# Designing a minibinder against a Vibrio CHAD domain protein

The site on this CHAD domain-containing protein from Vibrio poses a problem of mixed chemistry. Its helices present leucines and aromatic rings among lysines, arginines and acidic groups, so a binder has to cover oily surface while accommodating the charges beside it.

Target sequence: MASLAYQAHCAVVRNSLERTKQYDLLKNDIELVTFANQKIADQFRKVNNSQRKISPASKDDVIHTLRIKCKALRYLLECFSALYPAQQHKENVQQLKLLQDKLGNFNDTSTQIAFFTQLRKDKRYNKPDRQVLKSLIKQIKQAHEQSRQSTLLRLKSFDSFINDASTLEIYR

Starting design: SNLIEDYSLPKKKKKKKEAVKILKIMEDILEELEELLKKYQERVKQLKPPNDEANKSIGKKIAIIKALSKRIEELEEMIAQ

Folding the sequences together gives this model.
């Protein structure tokens, strides 16, 4: 029969091993959050780099590139949402969604202009129909320019939001 | 009506091109996350005896991989349309 002193020693060793297992599990959870932080921060950096290139004269492709990067960022934030404080994380997602809505509207009118411009060249349509298309294209171009201005304004708000010192701290 | 039907095809084509670009970003991230899971599972195998807390931590990684995989499947469906 093992002595009480031996049994007490075994209990001390067992408790130390269990604390080591908990430390390893905490380390693994830290590694998951560290991975998520790195991917989210990298995608935020890509969005920031893309938006800093945008001016009132920017071609539609530059703005469409930003839209794609914003969608990828939103998907990452949604996939990792359980790792972060819900209030700040949801606010960050909401701000991104407001920007994506503007980028979506800009993309819609850009696509419409390209489509109807190509249709106007199509010989299947007679001259009166092609004149209606010309008028329609002019109206869509006006809406597209309004959408550009609305997008540029939203970009300024988004830039101010994400560059506030506390906004992205949860991803560090 | 014929103009409306003609517009829907180029809109789908542009959405497919967009989905391809997003898909590549998501697949690269999924691959790295799966590698992290493999490393974690190997470390857990070295812990004796089996550990319920380690299994729960593996479950968190698997749940995130499943969420990311589901988003990838949605993008692939959009491309296939």
């Amino acid at each position: 029969m093992a002595s009480l002193a031996y049994q007490a020693h075994c209990a001390v060793v067992r408790n130390s091993l269990e604390r080591t297992k908990q430390y390893d599990l905490l380390k693994n959870d830290i590694e998951l959050v560290t991975f998520a932080n790195q991917k989210i921060a990298d995608q935020f950096r890509k969005v920031n780099n893309s938006q800093r290139k945008i001016s009132p004269a920017s071609k539609d492709d530059v703005i469409h590139t930003l839209r794609i990067k914003c969608k990828a960022l939103r998907y990452l934030l949604e996939c990792f949402s359980a790792l972060y404080p819900a209030q700040q994380h949801k606010e960050n997602v909401q701000q991104l969604k407001l920007l994506q809505d503007k980028l979506g509207n800009f993309n819609d009118t850009s696509t419409q202009i390209a489509f109807f411009t190509q249709l106007r060249k199509d010989k299947r349509y007679n001259k009166p129909d092609r004149q209606v298309l010309k008028s329609l294209i002019k109206q869509i171009k006006q809406a597209h320019e309004q959408s550009r201005q609305s997008t540029l304004l939203r970009l300024k708000s988004f830039d101010s939001f994400i560059n506030d010192a506390s906004t992205l701290e949860i991803y560090r | 009506s014929n103009l409306i039907e003609d517009y829907s095809l180029p809109k789908k084509k542009k959405k497919k091109k967009e989905a391809v670009k997003i898909l590549k970003i998501m697949e690269d991230i999924l691959e790295e996350l799966e590698e992290l899971l493999k490393k974690y599972q190997e470390r857990v195998k070295q812990l004796k005896p089996p550990n319920d807390e380690a299994n729960k931590s593996i479950g968190k990684k698997i749940a995130i991989i499943k969420a990311l995989s589901k988003r990838i499947e949605e993008l692939e469906e959009m491309i296939a349309q």

The 81-residue binder meets the site with two helices. Each step edits the reference, the best design so far, and is judged against it. All structures and outcomes are computed, with no experiment to confirm them.

## 1. L33F

L33, on the binder's first helix, rests against target F35. With phenylalanine here, predicted affinity falls. The ring touches target L32 as well as F35, and binder I29 reaches F80, but binder M26 loses A72 and L76, and binder K14 its hydrogen bond to H64. In these surroundings, the extra bulk seems to disturb packing along the helix.

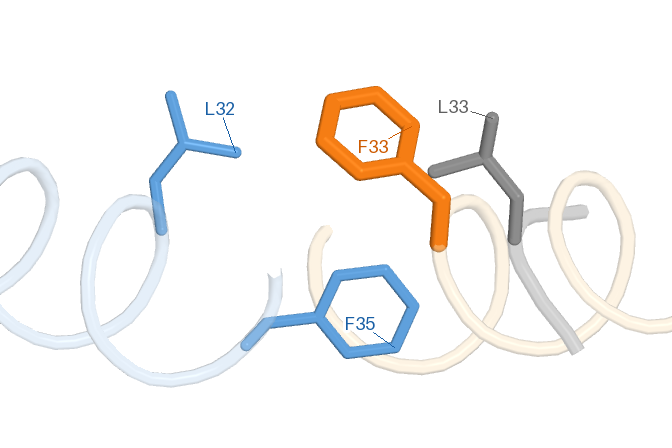
L33F with target L32 and F35, showing the old side chain in gray, the new one in orange and target residues in blue. Dashes in these pictures mark polar contacts in a single prediction; a bond that most other predictions lack is treated as absent in the text.

## 2. E18Q and I25K

On the first helix, E18 forms salt bridges with target R67 and K71 and touches I68, while I25 lies on A72. Predicted affinity falls sharply. Q18 keeps I68 but has only a hydrogen bond to R67 in place of the bridges, and K25 sits near target K46. Both edits make the binder more positive beside basic residues, so either could be responsible.

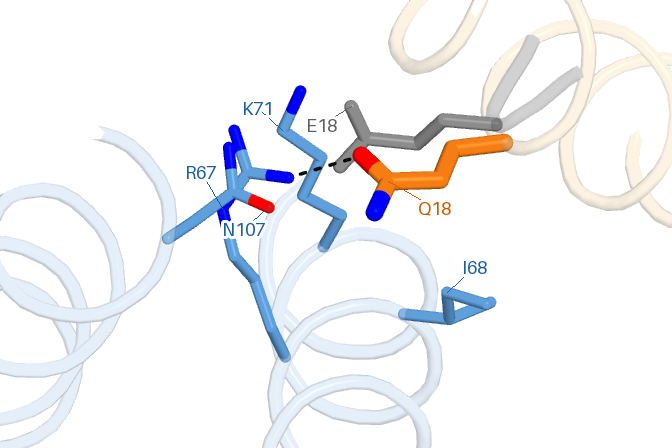
E18Q with target R67, I68, K71 and N107.

## 3. R71W

R71, on the binder's second helix, lies against target Y75 and pairs with E78. The edit lowers predicted affinity. Tryptophan still covers Y75 but cannot form the salt bridge, which suggests that the charge matters here.

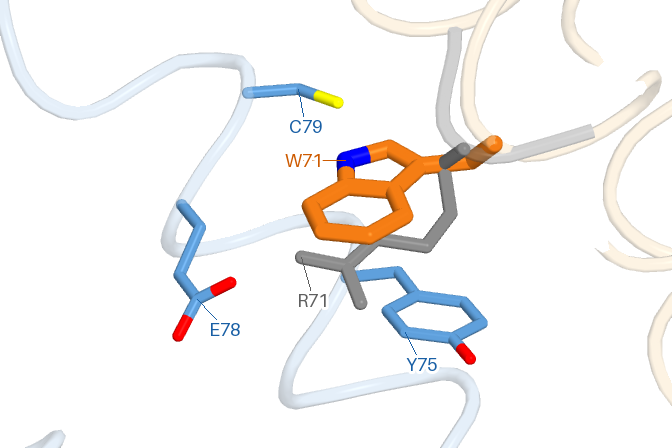
R71W with target Y75, E78 and C79.

## 4. L33H and R71F

Binder L33 touches target F35, and binder R71 contacts Y75 and E78. A large fall in predicted affinity follows, and the binder's placement becomes uncertain. A polar ring at an oily position and the loss of a charge partner are both plausible costs.

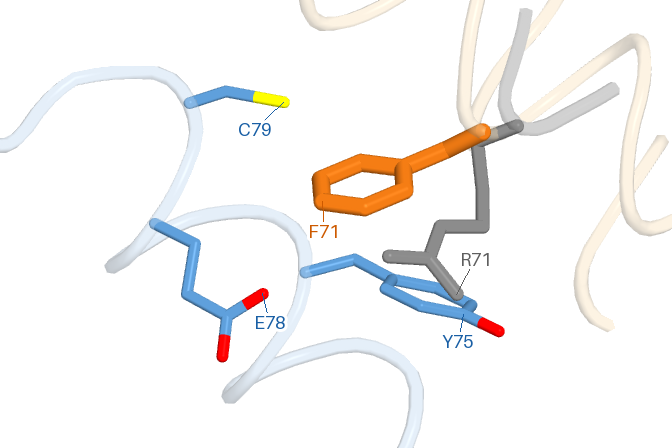
R71F with target Y75, E78 and C79.

## 5. Y7M

Early in the first helix, Y7 covers target T111, Q112 and F115. Predicted affinity holds about level, and the reference stays. Methionine keeps all three contacts and adds F116, so a flexible nonpolar chain can apparently stand in for the ring.

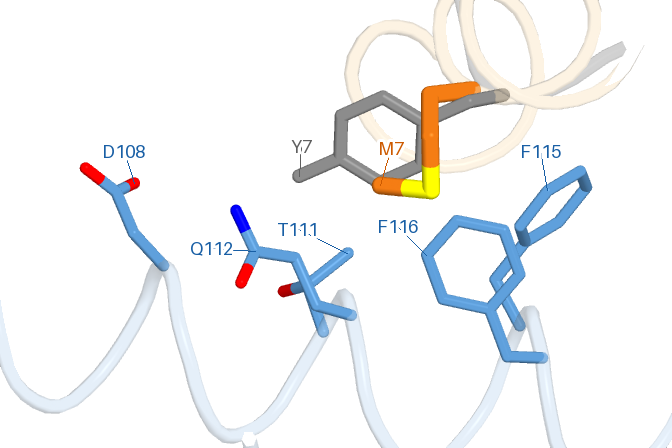
Y7M with target D108, T111, Q112, F115 and F116.

## 6. M26R and L36Q

Both positions are on the first helix, where M26 nestles against target A72, Y75 and L76, and L36 meets F35. Predicted affinity falls steeply, with no reliable pose to inspect. Burying a charge or an amide against nonpolar surface is probably costly, though the two effects cannot be separated.

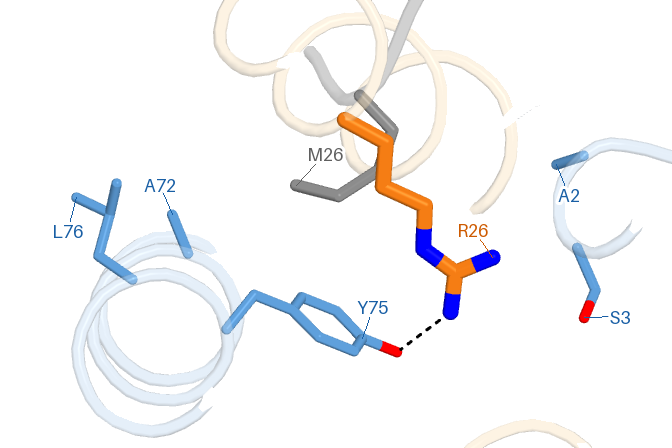
M26R with target A2, S3, A72, Y75 and L76.

## 7. L33P

Proline replaces the first-helix leucine that contacts target F35. The result is a large fall in predicted affinity and an unsettled binding position. Proline lacks the backbone NH needed for helical hydrogen bonding and likely distorts this part of the helix.

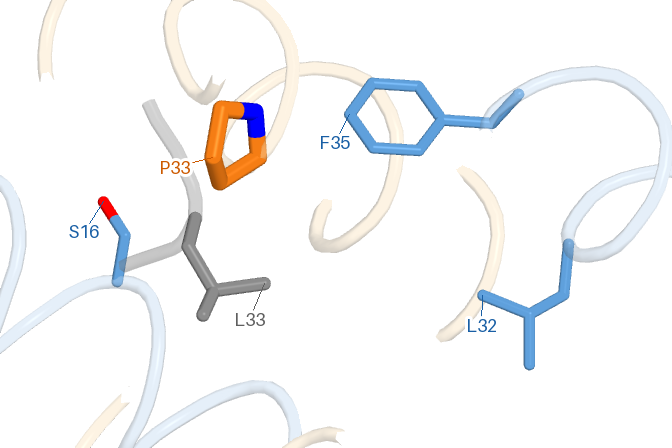
L33P with target S16, L32 and F35.

## 8. L75K

The binder's L75, on its second helix, leans on the target's Y75. With lysine, predicted affinity falls a long way, and the complex cannot be modelled with confidence. The contact presumably needs a nonpolar side chain, although no dependable structure shows why.

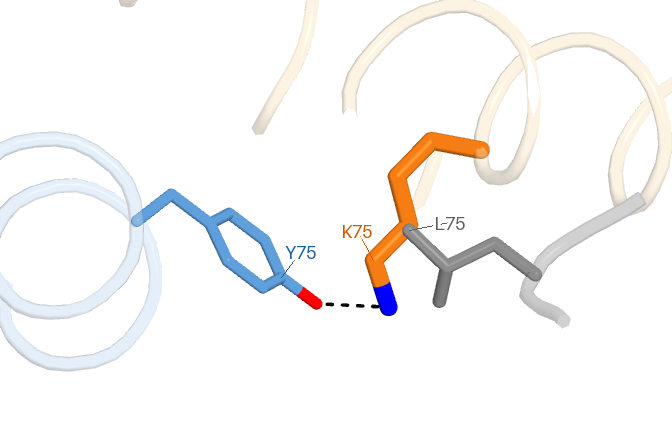
Binder L75K with target Y75.

## 9. I22T and E53H

I22, on the first helix, touches target K71, A72 and Y75, while binder E53, on the second, has no consistent partner. Together the edits bring predicted affinity down. H53 finds target L25, but T22 gives up K71, and binder M26 loses A72 and L76. Thinner packing around position 22 may outweigh the new contact, though neither edit is tested alone.

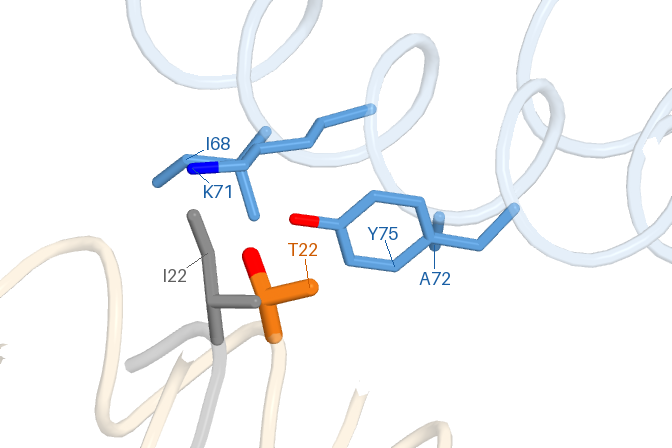
I22T with target I68, K71, A72 and Y75.

## 10. Y40R

Late in the first helix, Y40 lies across target L25 and N28. Predicted affinity falls heavily. Arginine only grazes target D24 and N28, and the binder shifts position. The broad ring probably seats this end of the helix in a way that a flexible charged chain cannot, even with an aspartate nearby.

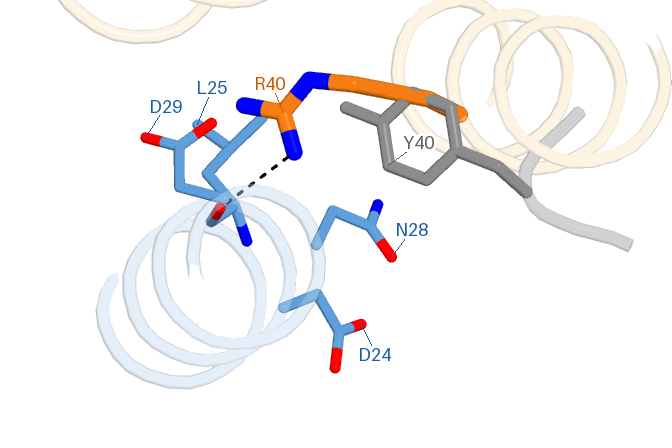
Y40R with target D24, L25, N28 and D29.

## 11. M26L and L75I

Binder M26 contacts target A72, Y75 and L76, and binder L75 meets that same tyrosine from the other helix. There is little change in predicted affinity, and the reference stands. Both new residues keep Y75, although L26 loses the other two partners. Nonpolar cover of the tyrosine may matter more than the exact side chains supplying it.

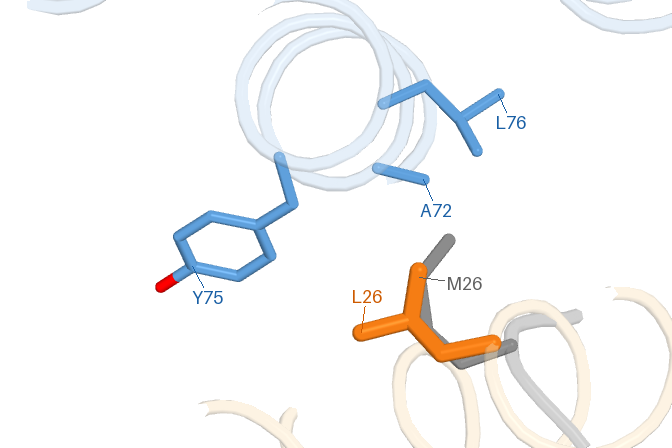
M26L with target A72, Y75 and L76.

## 12. L68P

Binder L68 sits within the second helix, against target C79. Proline sends predicted affinity far below the reference. It still touches C79, but contacts rearrange on the first helix, where M26 loses target Y75 and L36 loses F35. Strain in one helix likely alters how both meet the target.

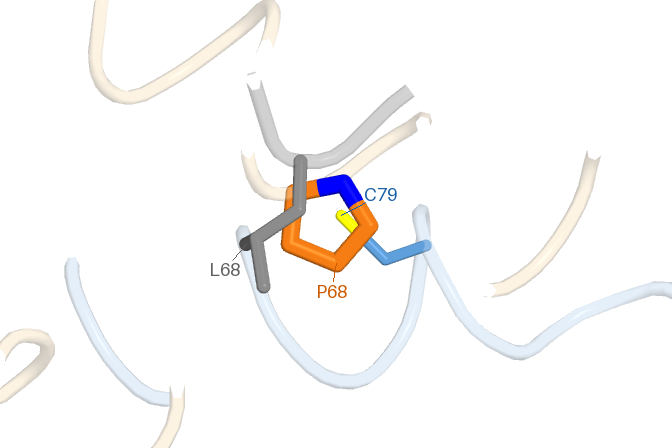
L68P with target C79.

## 13. L3K

Near the binder's N terminus, L3 touches Y125 in a target loop. Predicted affinity is essentially unchanged, so the edit is dropped. Lysine keeps Y125 and adds target L119. At this edge, its hydrocarbon stem can probably pack while the charge stays in water.

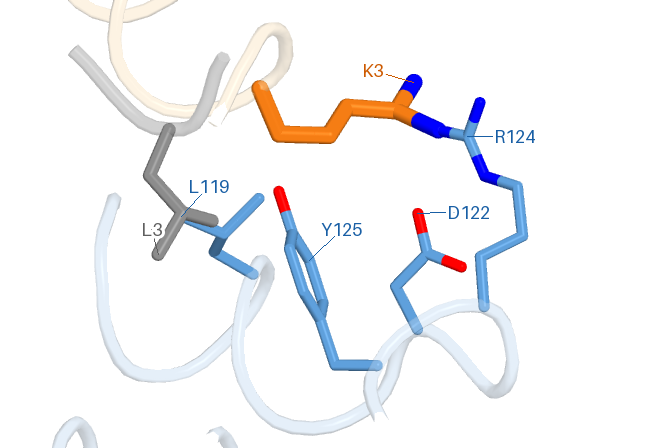
L3K with target L119, D122, R124 and Y125, the old binder overlaid on the new pose.

## 14. M26Y and I64N

First-helix M26 contacts target A72, Y75 and L76, while second-helix I64 fits among L32, F80 and L83. The pair produces a steep fall in predicted affinity and leaves the pose in doubt. Tyrosine may crowd its site, and asparagine suits an oily patch poorly, but the blame cannot be divided.

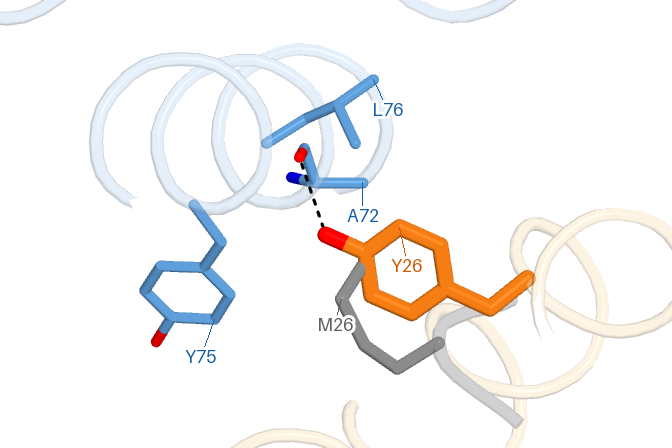
M26Y with target A72, Y75 and L76.

## 15. I29Y

In the middle of the first helix, I29 sits among target F35, K39 and L76. Predicted affinity falls markedly. Tyrosine keeps K39 and L76 and hydrogen-bonds to Q43, but it leaves F35, and binder M26 loses L76. The ring seems too large for this space, and the hydrogen bond does not compensate.

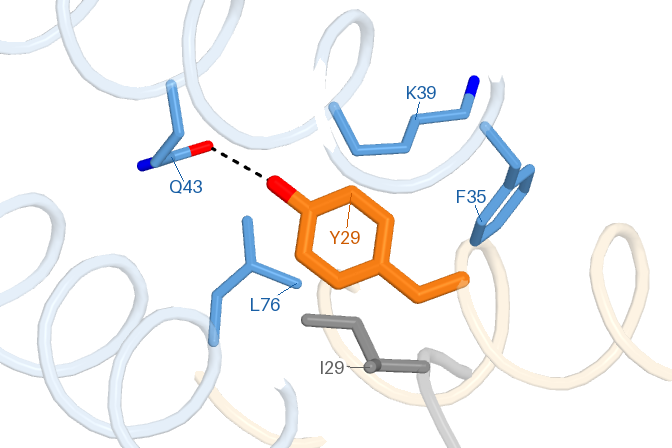
I29Y with target F35, K39, Q43 and L76.

## 16. N2R

N2, in the loop at the binder's N terminus, makes no lasting target contact. Arginine leaves predicted affinity about where it was and is not kept. It merely brushes target Y125, consistent with a position outside the main interface.

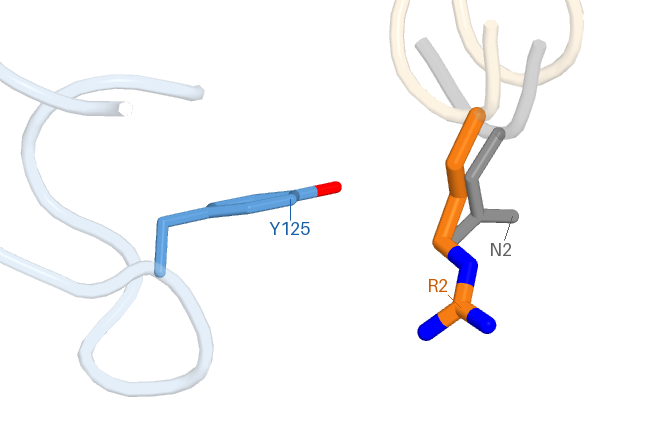
N2R with target Y125.

## 17. P10F and I29T

On the first helix, P10 touches target F115, and I29 contacts F35, K39 and L76. Predicted affinity rises, and both edits enter the reference. F10 spreads over target T111, A114 and F115, while T29 keeps its partners and adds F80. Binder Y7 and K14 give up packing on T111, and K14 loses its hydrogen bond to H64. Replacing proline may steady the helix as well as cover more surface, and compact threonine may fit well, but neither edit can be credited alone.

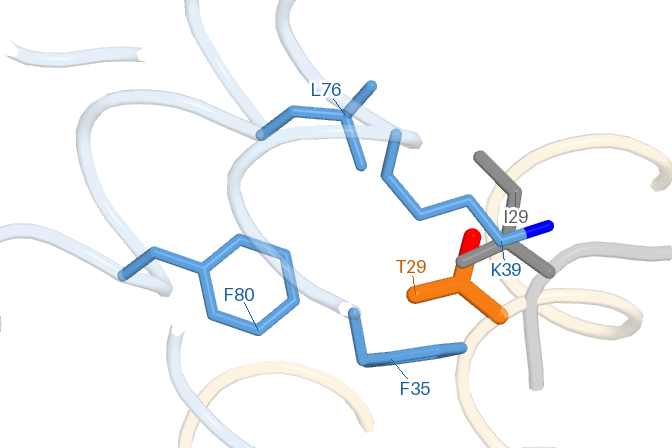
I29T with target F35, K39, L76 and F80.

## 18. L33F

The edit from step 1 returns, now alongside F10 and T29, with binder L33 still resting on target F35. This time predicted affinity rises, and the design becomes the reference. F33 touches target L32, F35 and also F80, which it missed before. Binder L36 gains L32, and binder Y40 adds D29 and a backbone hydrogen bond to N28. In exchange, binder M26 loses L76, and binder T29 and E32 lose target K39. The smaller residue at 29, one turn away, plausibly makes room for the ring, although position 10 also differs from step 1.

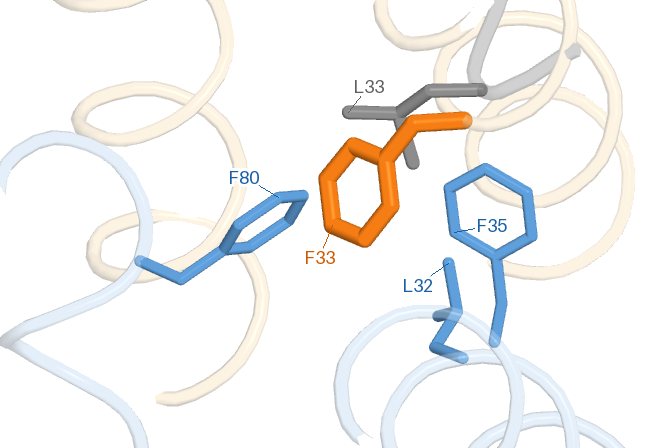
L33F with target L32, F35 and F80.

## What the target wants

The best design carries P10F, I29T and L33F. Its predicted affinity is far above that of the start, and its interface is modelled with confidence.

Final design: SNLIEDYSLFKKKKKKKEAVKILKIMEDTLEEFEELLKKYQERVKQLKPPNDEANKSIGKKIAIIKALSKRIEELEEMIAQ

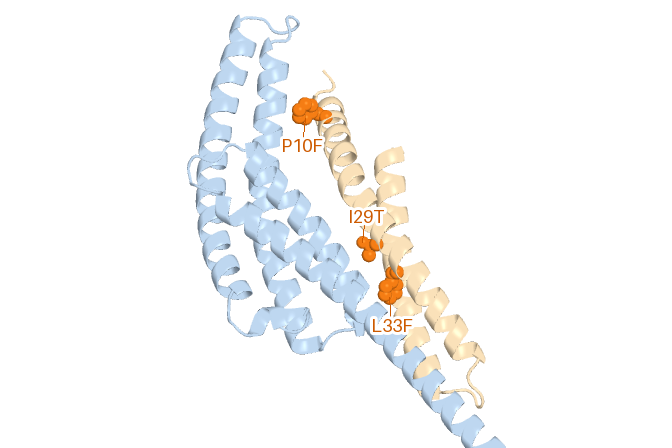
The final complex, with the target in pale blue, the binder in pale orange and the changed side chains as orange spheres.

The predictions favor nonpolar cover of two neighboring regions. Binder F33, L36 and I64 lie over the patch formed by target L32, F35, F80 and L83, while binder I22, M26 and L75 surround target Y75. Binder positions 29 and 33 are best chosen together, since phenylalanine at 33 helps only in the design with compact T29 and F10.

Toward the ends of the first helix, the favored design has aromatic side chains, with F10 on target F115 and Y40 on L25 and N28. Complementary charges are worth keeping, with binder E18 facing target R67 and binder R71 facing E78, though the evidence at 18 comes from a paired edit. Binder positions 2, 3 and 7 tolerate the replacements tried.

The predictions disfavor proline at binder positions 33 and 68, tyrosine at 29, arginine at 40 and lysine at 75. Paired edits also argue against polar or charged residues at 22, 25, 26, 36 and 64. Added contacts can come with losses elsewhere, so each side chain needs to fit its neighbors on the binder as well as the target.